Q: The target is a lipocalin family protein from an unclassified Flavobacterium, with this sequence: MKKNYILILLMVTLSLSISSCSNDDDNNSIESTWEATHEGLIVDGVETLTPISNEGGCDKNTITFLNNGTYTETYSEFNDSECATFSESGTWSKEGNSLTTKYTAYDDDEAVIAEILELNKSTLKLKYIHTDPQGKVVEIYVVVLKRK

The starting binder is a nanobody, numbered sequentially along its chain: QVQLQESGGGLVQAGGSLRLSCAASGHTIRINAMGWFRQAPGKEREFVGAIFLLLGYASYADSVKDRFTISRDNAKNTVYLEMNNLKPEDTAVYYCAAQFGGASNVESEKRYRYWGQGTQVTVSS

Predicted starting complex, target first:
């Protein structure tokens, strides 16, 4: 089960221009490095969060959002007696509480949209909706990250 | 990098059953769903079914619904495709694929980043 509690950080390509001079209030607060601390599901309107394990003392998974509209996620996986760390990059944009990401490493023609449930000085909370081919919601995934 | 390895293909009589396996290795932390696709000779690759790994919800193409079942073994990072009441038109190379992150369209092969090499299933009359 631990291997299947996946921090799902999808990247889809979008360019975002964020002005730093006039609107750098809460819009600029997502531009930081965030560590994933909890993940969970919403089932029948009830949210259940579980701390993300960093087995083996591996570094926590992170997302860094940059002002130039790019982001980098870093994740670590414990194999046997060692940690392996990997990074992947993409583009991001934000409109209101809608966070759109796009992964640049592979050819992908669709964006991933997360709802921002919380964004303040310390906390970023994201909700992802997974659907089947008929558009039925089958899973609502939530991840909580803390600002480094 | 994720590596996927299918196994369990072979020759089977119509009406028979086979169970395919797909073992995932490497950096599996970002996989949220695994899918099965198939390609018959001279045809485009088509969706068979997929399973969301966290809750185990499975979805199927209409042509195989009620005959095929997808299941998972999280401890082994393996998913299975149990194929029952096989028909000659089920003859194809079967591919296992892994979908990245929170993508929602499990039917679209463009949403799958990692693919196995395929295993042949042949259903004789």
């Amino acid at each position: 089960m631990k291997k299947n509690y996946i921090l799902i950080l999808l990247m889809v390509t979008l360019s975002l221009s964020i002005s730093s001079c006039s609107n750098d209030d809460d819009n600029n607060s997502i531009e930081s490095t965030w560590e994933a601390t909890h993940e969970g599901l919403i089932v029948d309107g009830v949210e259940t969060l579980t701390p993300i394990s960093n087995e083996g003392g591996c570094d926590k998974n992170t997302i860094t959002f940059l002002n130039n509209g790019t982001y980098t996620e870093t994740y670590s996986e414990f194999n046997d007696s060692e940690c392996a760390t990997f990074s992947e990059s993409g583009t991001w944009s934000k409109e209101g509480n809608s966070l759109t990401t796009k992964y640049t490493a592979y050819d992908d023609d669709e964006a991933v949209i997360a709802e921002i449930l919380e964004l303040n000085k310390s906390t970023l909370k994201l909700k992802y909706i997974h659907t089947d081919p008929q558009g039925k919601v089958v899973e609502i995934y939530v991840v909580v990250l803390k600002r480094k | 990098q994720v590596q996927l390895q299918e196994s369990g293909g072979g020759l089977v009589q119509a009406g028979g059953s086979l169970r395919l396996s797909c073992a995932a290795s490497g950096h599996t932390i970002r996989i949220n769903a695994m899918g099965w696709f198939r390609q018959a000779p001279g045809k485009e690759r088509e969706f068979v079914g997929a399973i969301f790994l966290l809750l185990g919800y499975a979805s199927y193409a209409d042509s195989v619904k009620d005959r095929f079942t997808i299941s998972r073994d999280n401890a082994k990072n393996t998913v299975y495709l149990e194929m029952n009441n096989l028909k000659p038109e089920d003859t194809a190379v079967y591919y296992c694929a892994a979908q990245f992150g929170g993508a929602s369209n499990v039917e679209s092969e463009k949403r799958y980043r990692y693919w196995g090499q395929g295993t042949q299933v042949t259903v004789s009359s």

Where do they meet?

A: The nanobody covers a largely acidic and aromatic surface of strands and loops. CDR1 lies by target Glu73, Tyr75 and Glu77, CDR2 by Leu41 and Val138, and CDR3 by Tyr106 and Glu110. All structures and outcomes here are computed, not measured. Each variant is compared with the reference, the best design so far.

Q: What does I31L/F52E/S104Y do?

A: It is predicted to be harmful, and yields no reliable pose. Binder Phe52 in CDR2 rests on target His130 and Val138, a patch that may suit glutamate poorly. But Ile31 in CDR1 and Ser104 in CDR3, which have little contact, change too, so blame is uncertain.

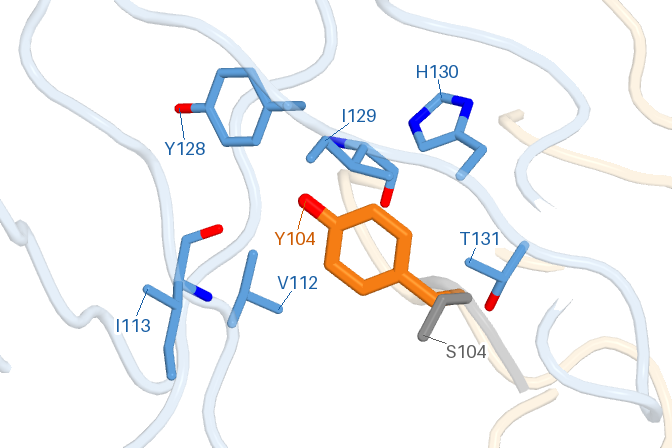
S104Y overlaid on the reference pose near target Ile129, His130 and Thr131, with the old side chain gray, the new orange and target residues blue. Each close-up shows one of several predicted models, with close polar atoms joined by dashes; only those that persist from model to model count as bonds in the text.

Q: And G26S/Y57W/S59R, across CDR1 and CDR2?

A: The calculation disfavors it, and no dependable pose emerges. Binder Gly26 and Ser59 only graze the target, whereas Tyr57 hydrogen-bonds to target Asp132 and leans on Val138. Tryptophan lacks that hydroxyl, one possible cause.

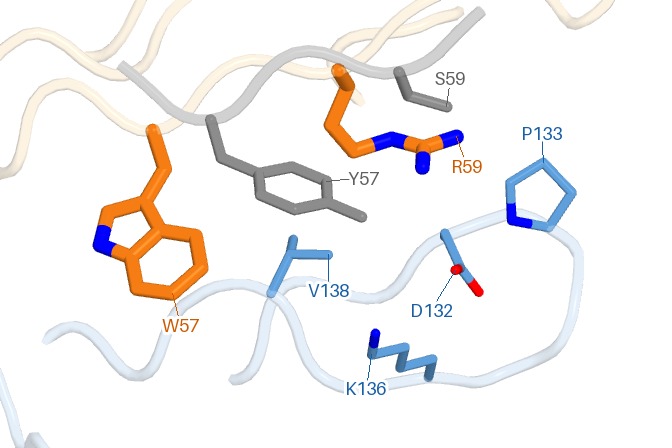
Y57W and S59R with target Asp132, Pro133 and Val138.

Q: What about R111K in CDR3?

A: It is a poorer predicted binder. Binder Arg111 forms a salt bridge with target Glu110. Lysine keeps the charge, yet its pose is uncertain, and the contacts do not say why.

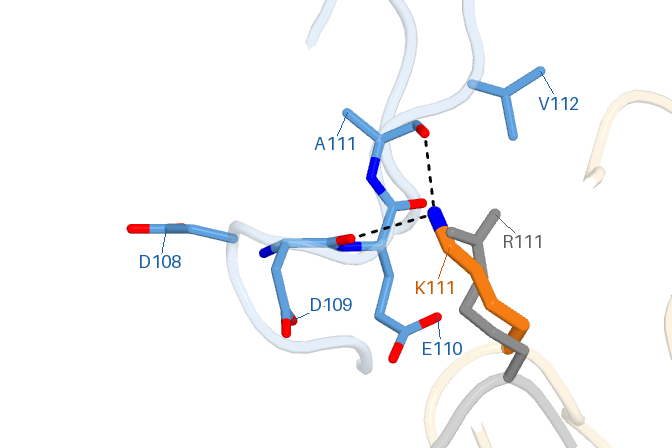
R111K with target Asp108 and Glu110.

Q: How does H27W/Y57M/R113N fare?

A: It is predicted to destabilize the complex, leaving no trustworthy pose. Each CDR gives up a polar partner: binder His27 bonds to target Glu77, Tyr57 to Asp132, and Arg113 to Asp108. Any of these losses could matter.

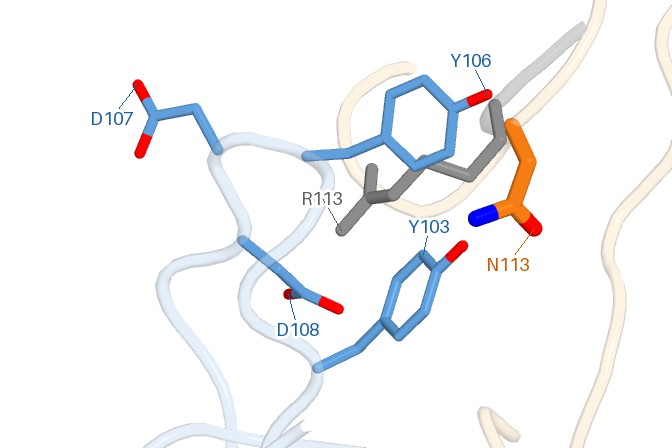
R113N overlaid on the reference pose near target Tyr106 and Asp108.

Q: What happens with G101Y in CDR3?

A: It is disfavored by the calculation, with no well-defined pose. Binder Gly101 only brushes target Ile8, and a rigid aromatic ring may not fit this loop position.

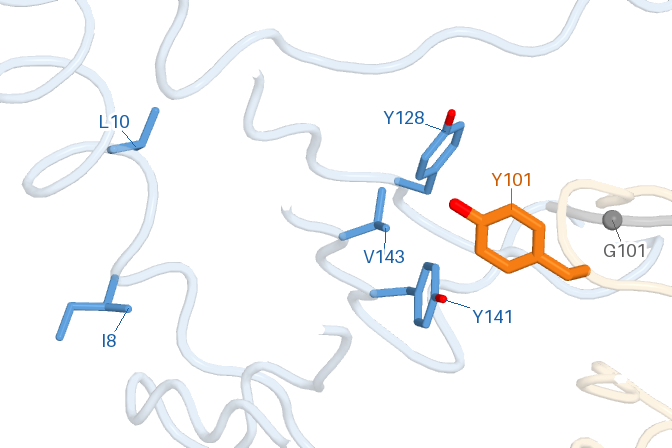
G101Y with target Ile8, Tyr128 and Tyr141.

Q: And F100R/G102E/A103F, in the same loop?

A: This is a better predicted binder and becomes the reference. Binder Phe100 lay against target Glu88 and Tyr103; arginine instead makes salt bridges with Glu73 and Glu88, matching their charge. Binder positions 102 and 103 had little contact. Now Phe103 nestles against target Tyr103, Tyr106 and Val112, and Glu102 meets target Tyr128, though close to the like-charged Glu73. The pose shifts, and no single mutation can be credited.

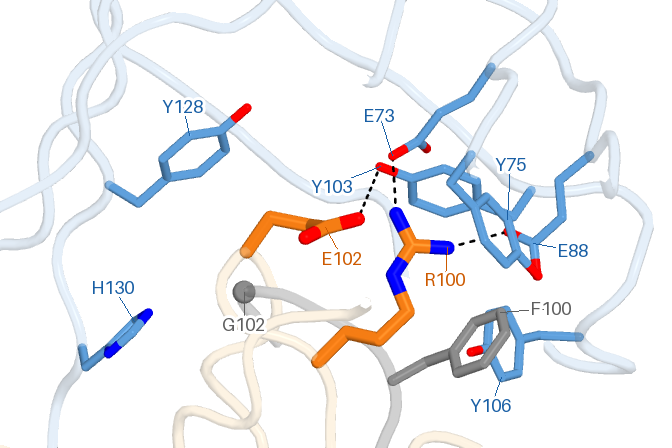
G102E and F100R with target Glu73, Glu88 and Tyr128.

Q: What comes of A58P/N105G/E107D?

A: It is predicted to be helpful and is carried forward. Binder position 58 in CDR2 has no steady contact either way. In CDR3, Gly105 gives up asparagine's hydrogen bond to target Glu110, while Asp107 stays against target Pro133. Binder Ser104 gains a bond to the backbone of target Thr131, and Val106 meets Pro133, so the loop may simply settle better.

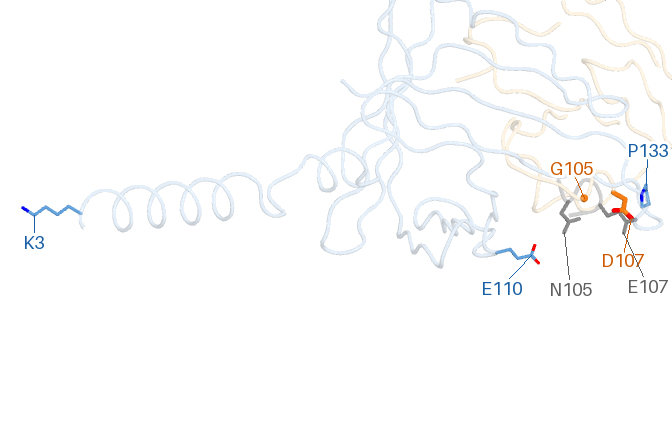
E107D and N105G with target Glu110 and Pro133.

Q: What does R111K do on this reference?

A: Here it is predicted to be harmless, with about the same outcome, so arginine stays. Binder Arg111 pairs with target Asp108 and Glu110, and lysine retains only Glu110. The mutation's effect evidently depends on the surrounding design.

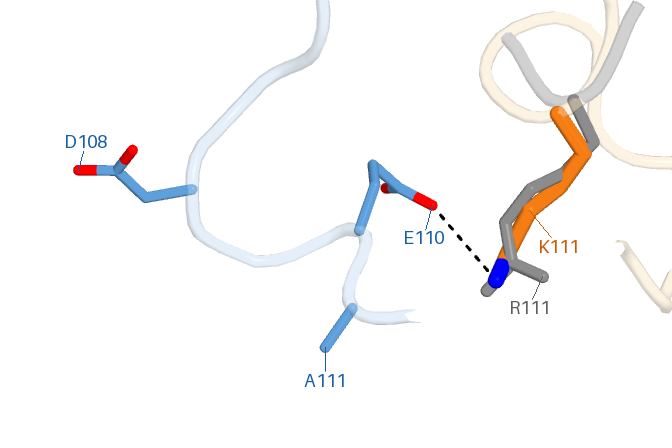
R111K with target Asp108, Glu110 and Ala111.

Q: And S59R alone, in CDR2?

A: The calculation strongly disfavors it, and finds no convincing pose. Binder Ser59 sits against target Pro133, where arginine may be too bulky despite the nearby acid Asp132.

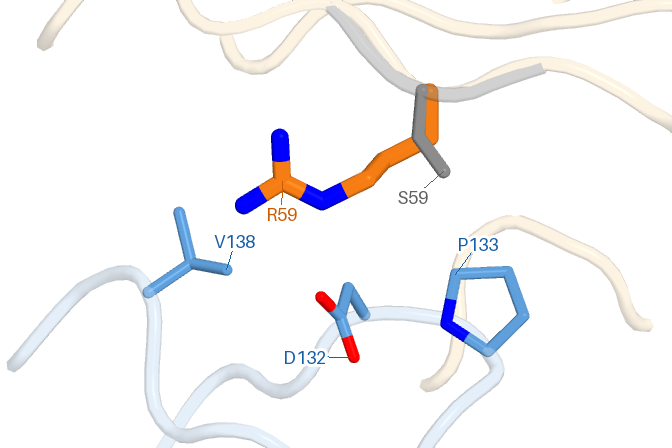
S59R overlaid on the reference pose near target Asp132 and Pro133.

Q: How about N32S in CDR1?

A: It is predicted to destabilize the complex. Binder Asn32 touches and hydrogen-bonds to target His130, which the shorter serine apparently cannot reach. The pose shifts, and binder Arg100 loses its bridge to target Glu73.

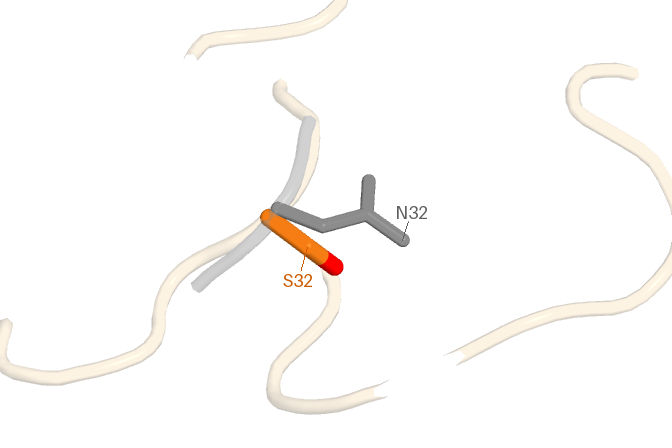
N32S, with the old binder overlaid on the new pose and no target residue close enough to draw.

Q: What does I29L/R100K/D107I do?

A: The calculation is essentially neutral, and the reference stands. In a shifted pose, binder Lys100 pairs with target Glu77 in place of Glu73 and Glu88. Leu29 in CDR1 also reaches that Glu77, while Ile107 loosens its contact with target Pro133. Gains and losses seem to cancel.

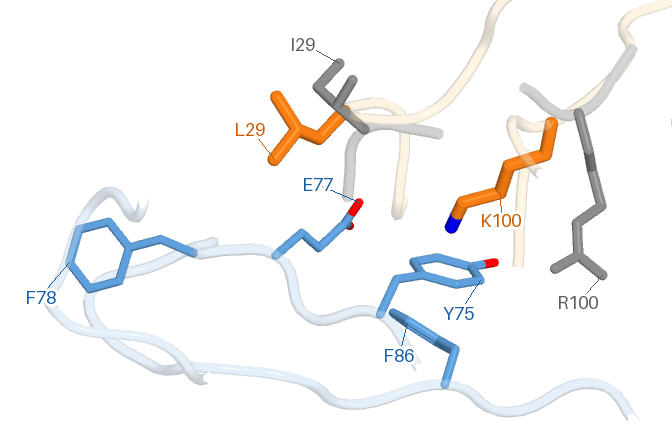
R100K and I29L near target Tyr75 and Glu77, with the old binder overlaid on the new pose.

Q: And L54N/L55G/R100G?

A: That variant is a poorer predicted binder. The two CDR2 leucines cover target Leu41, which their replacements scarcely reach, and glycine at binder position 100 forfeits both salt bridges. The pose shifts, and either the hydrophobic or the charged loss could be responsible.

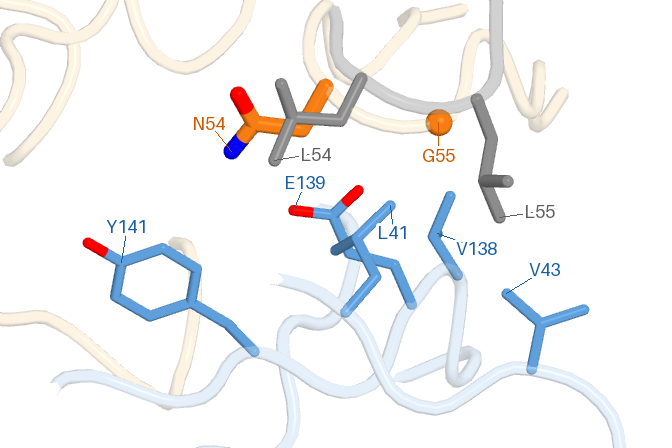
L54N and L55G with target Leu41, Glu139 and Tyr141.

Q: What is the outcome of T28V/N32H/S59D?

A: It is predicted to be very harmful. In CDR1, Val28 loses threonine's hydrogen bond to target Asn61, and His32 bonds to target Glu139 instead of His130. Binder Asp59 brings negative charge near target Asp132, a plausible repulsion. The pose also moves.

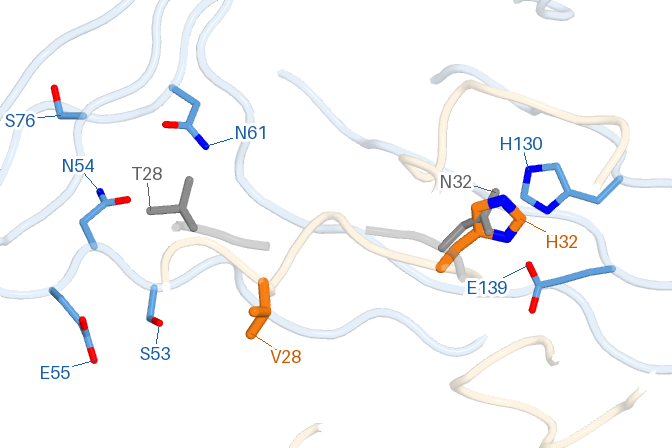
N32H and T28V with target Asn61, His130 and Glu139.

Q: What about S104N in CDR3?

A: It is favored by the calculation and joins the reference. Like serine, binder Asn104 rests on target His130 and hydrogen-bonds to Thr131, but the bond to the backbone of target Ile129 disappears. The contacts do not explain the gain.

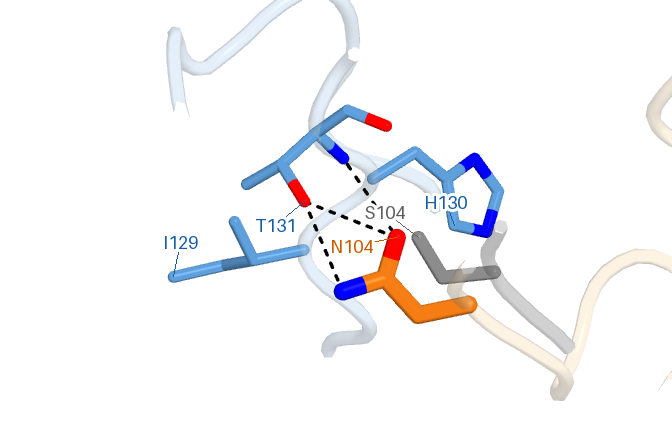
S104N with target Ile129, His130 and Thr131.

Q: And G101K?

A: It is predicted to stabilize the complex greatly, and is kept. Binder Gly101 had no steady contact. Lysine forms a salt bridge with target Glu39, lies along Tyr141 and bonds through its backbone to His130. A flexible chain with a positive tip seems to suit this spot better than tyrosine, although that was tested on the starting design.

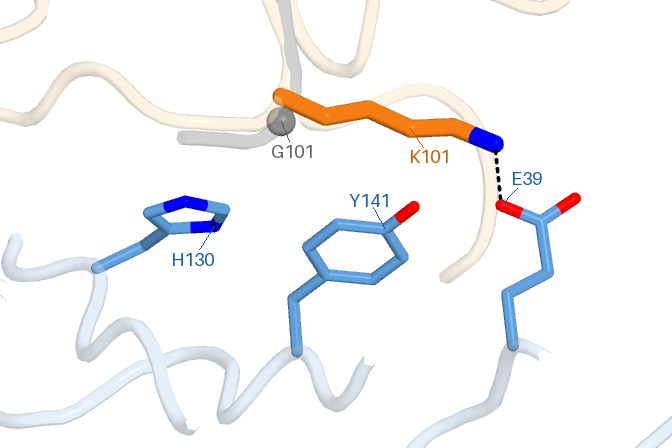
G101K with target Glu39, His130 and Tyr141.

Q: How does F103Y fare?

A: The calculation disfavors it. Binder Tyr103 keeps phenylalanine's contacts with target Tyr103 and Val112 and makes a backbone bond to His130, but loses Tyr106. The added hydroxyl may sit awkwardly in this hydrophobic cluster.

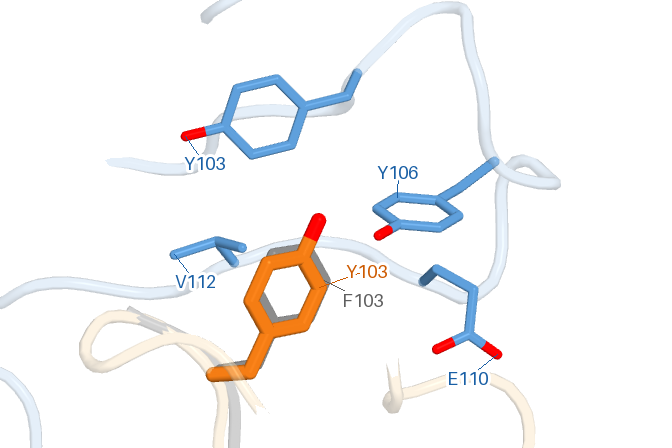
F103Y with target Tyr103, Tyr106 and Val112.

Q: What does N32L do?

A: It gives a much poorer predicted binder. Leucine still touches target His130, but its side chain cannot hydrogen-bond. Every replacement of binder Asn32 loses that bond, which suggests it matters more than filling the space.

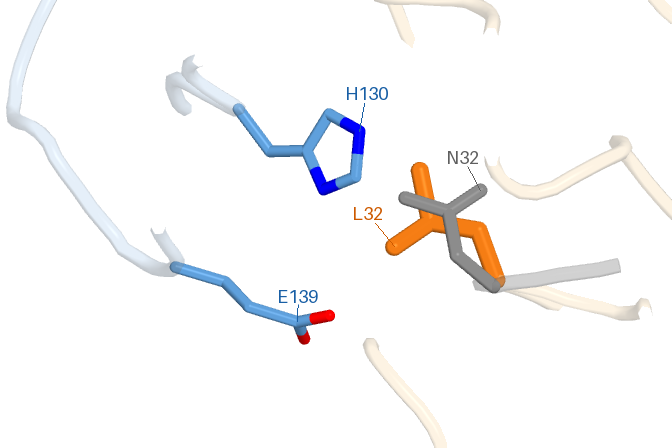
N32L with target His130 and Glu139.

Q: And R30M/E102F/N104L?

A: It is predicted to destabilize the complex severely, and the pose is different. Binder Met30 in CDR1 keeps target Tyr75 but loses arginine's bridge to Glu73. Binder Phe102 moves from target Tyr128 to Tyr103, and Leu104 leaves His130 and Thr131 for Ile63. Losing polar anchors probably contributes.

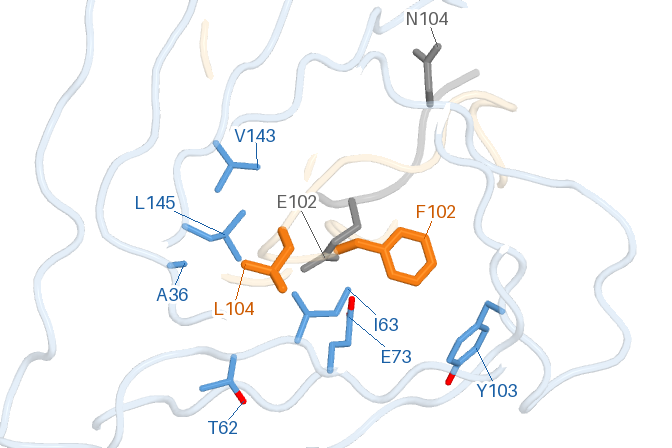
N104L and E102F near target Ile63 and Tyr103, with the old binder overlaid on the new pose.

Q: Which design is best overall?

A: The one carrying A58P/F100R/G101K/G102E/A103F/S104N/N105G/E107D, a far better predicted binder than the start, with a confidently modelled interface: QVQLQESGGGLVQAGGSLRLSCAASGHTIRINAMGWFRQAPGKEREFVGAIFLLLGYPSYADSVKDRFTISRDNAKNTVYLEMNNLKPEDTAVYYCAAQRKEFNGVDSEKRYRYWGQGTQVTVSS

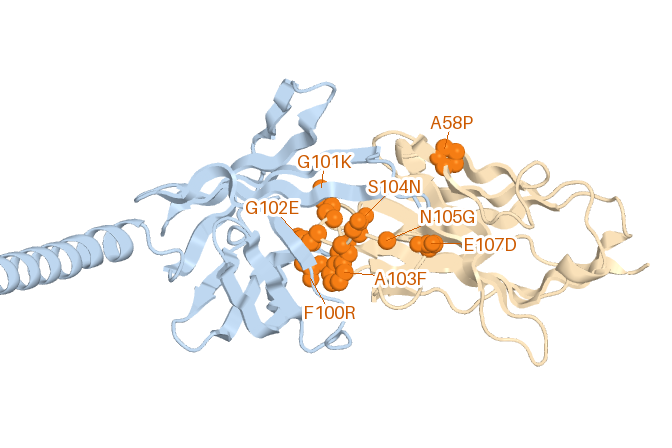
The final complex, with the target pale blue, the binder pale orange and side chains that differ from the start as orange spheres.

Q: What does this target want from a binder?

A: The predictions favor positive side chains facing its acids: binder Lys101 at target Glu39, Arg30 and Arg100 at Glu73, and Arg111 at Glu110. They favor asparagines at binder positions 32 and 104, hydrogen-bonding to target His130 and Thr131, and phenylalanine at 103 against target Tyr103, Tyr106 and Val112. In CDR2, Phe52, Leu54, Leu55 and Tyr57 cover the patch around target Leu41 and Val138, though none is tested alone.

They disfavor replacing binder Asn32, tyrosine at 101 or 103, and arginine at 59, where a small neutral residue looks safest. Variants that strip several hydrogen bonds or salt bridges tend to fare poorly in the calculation.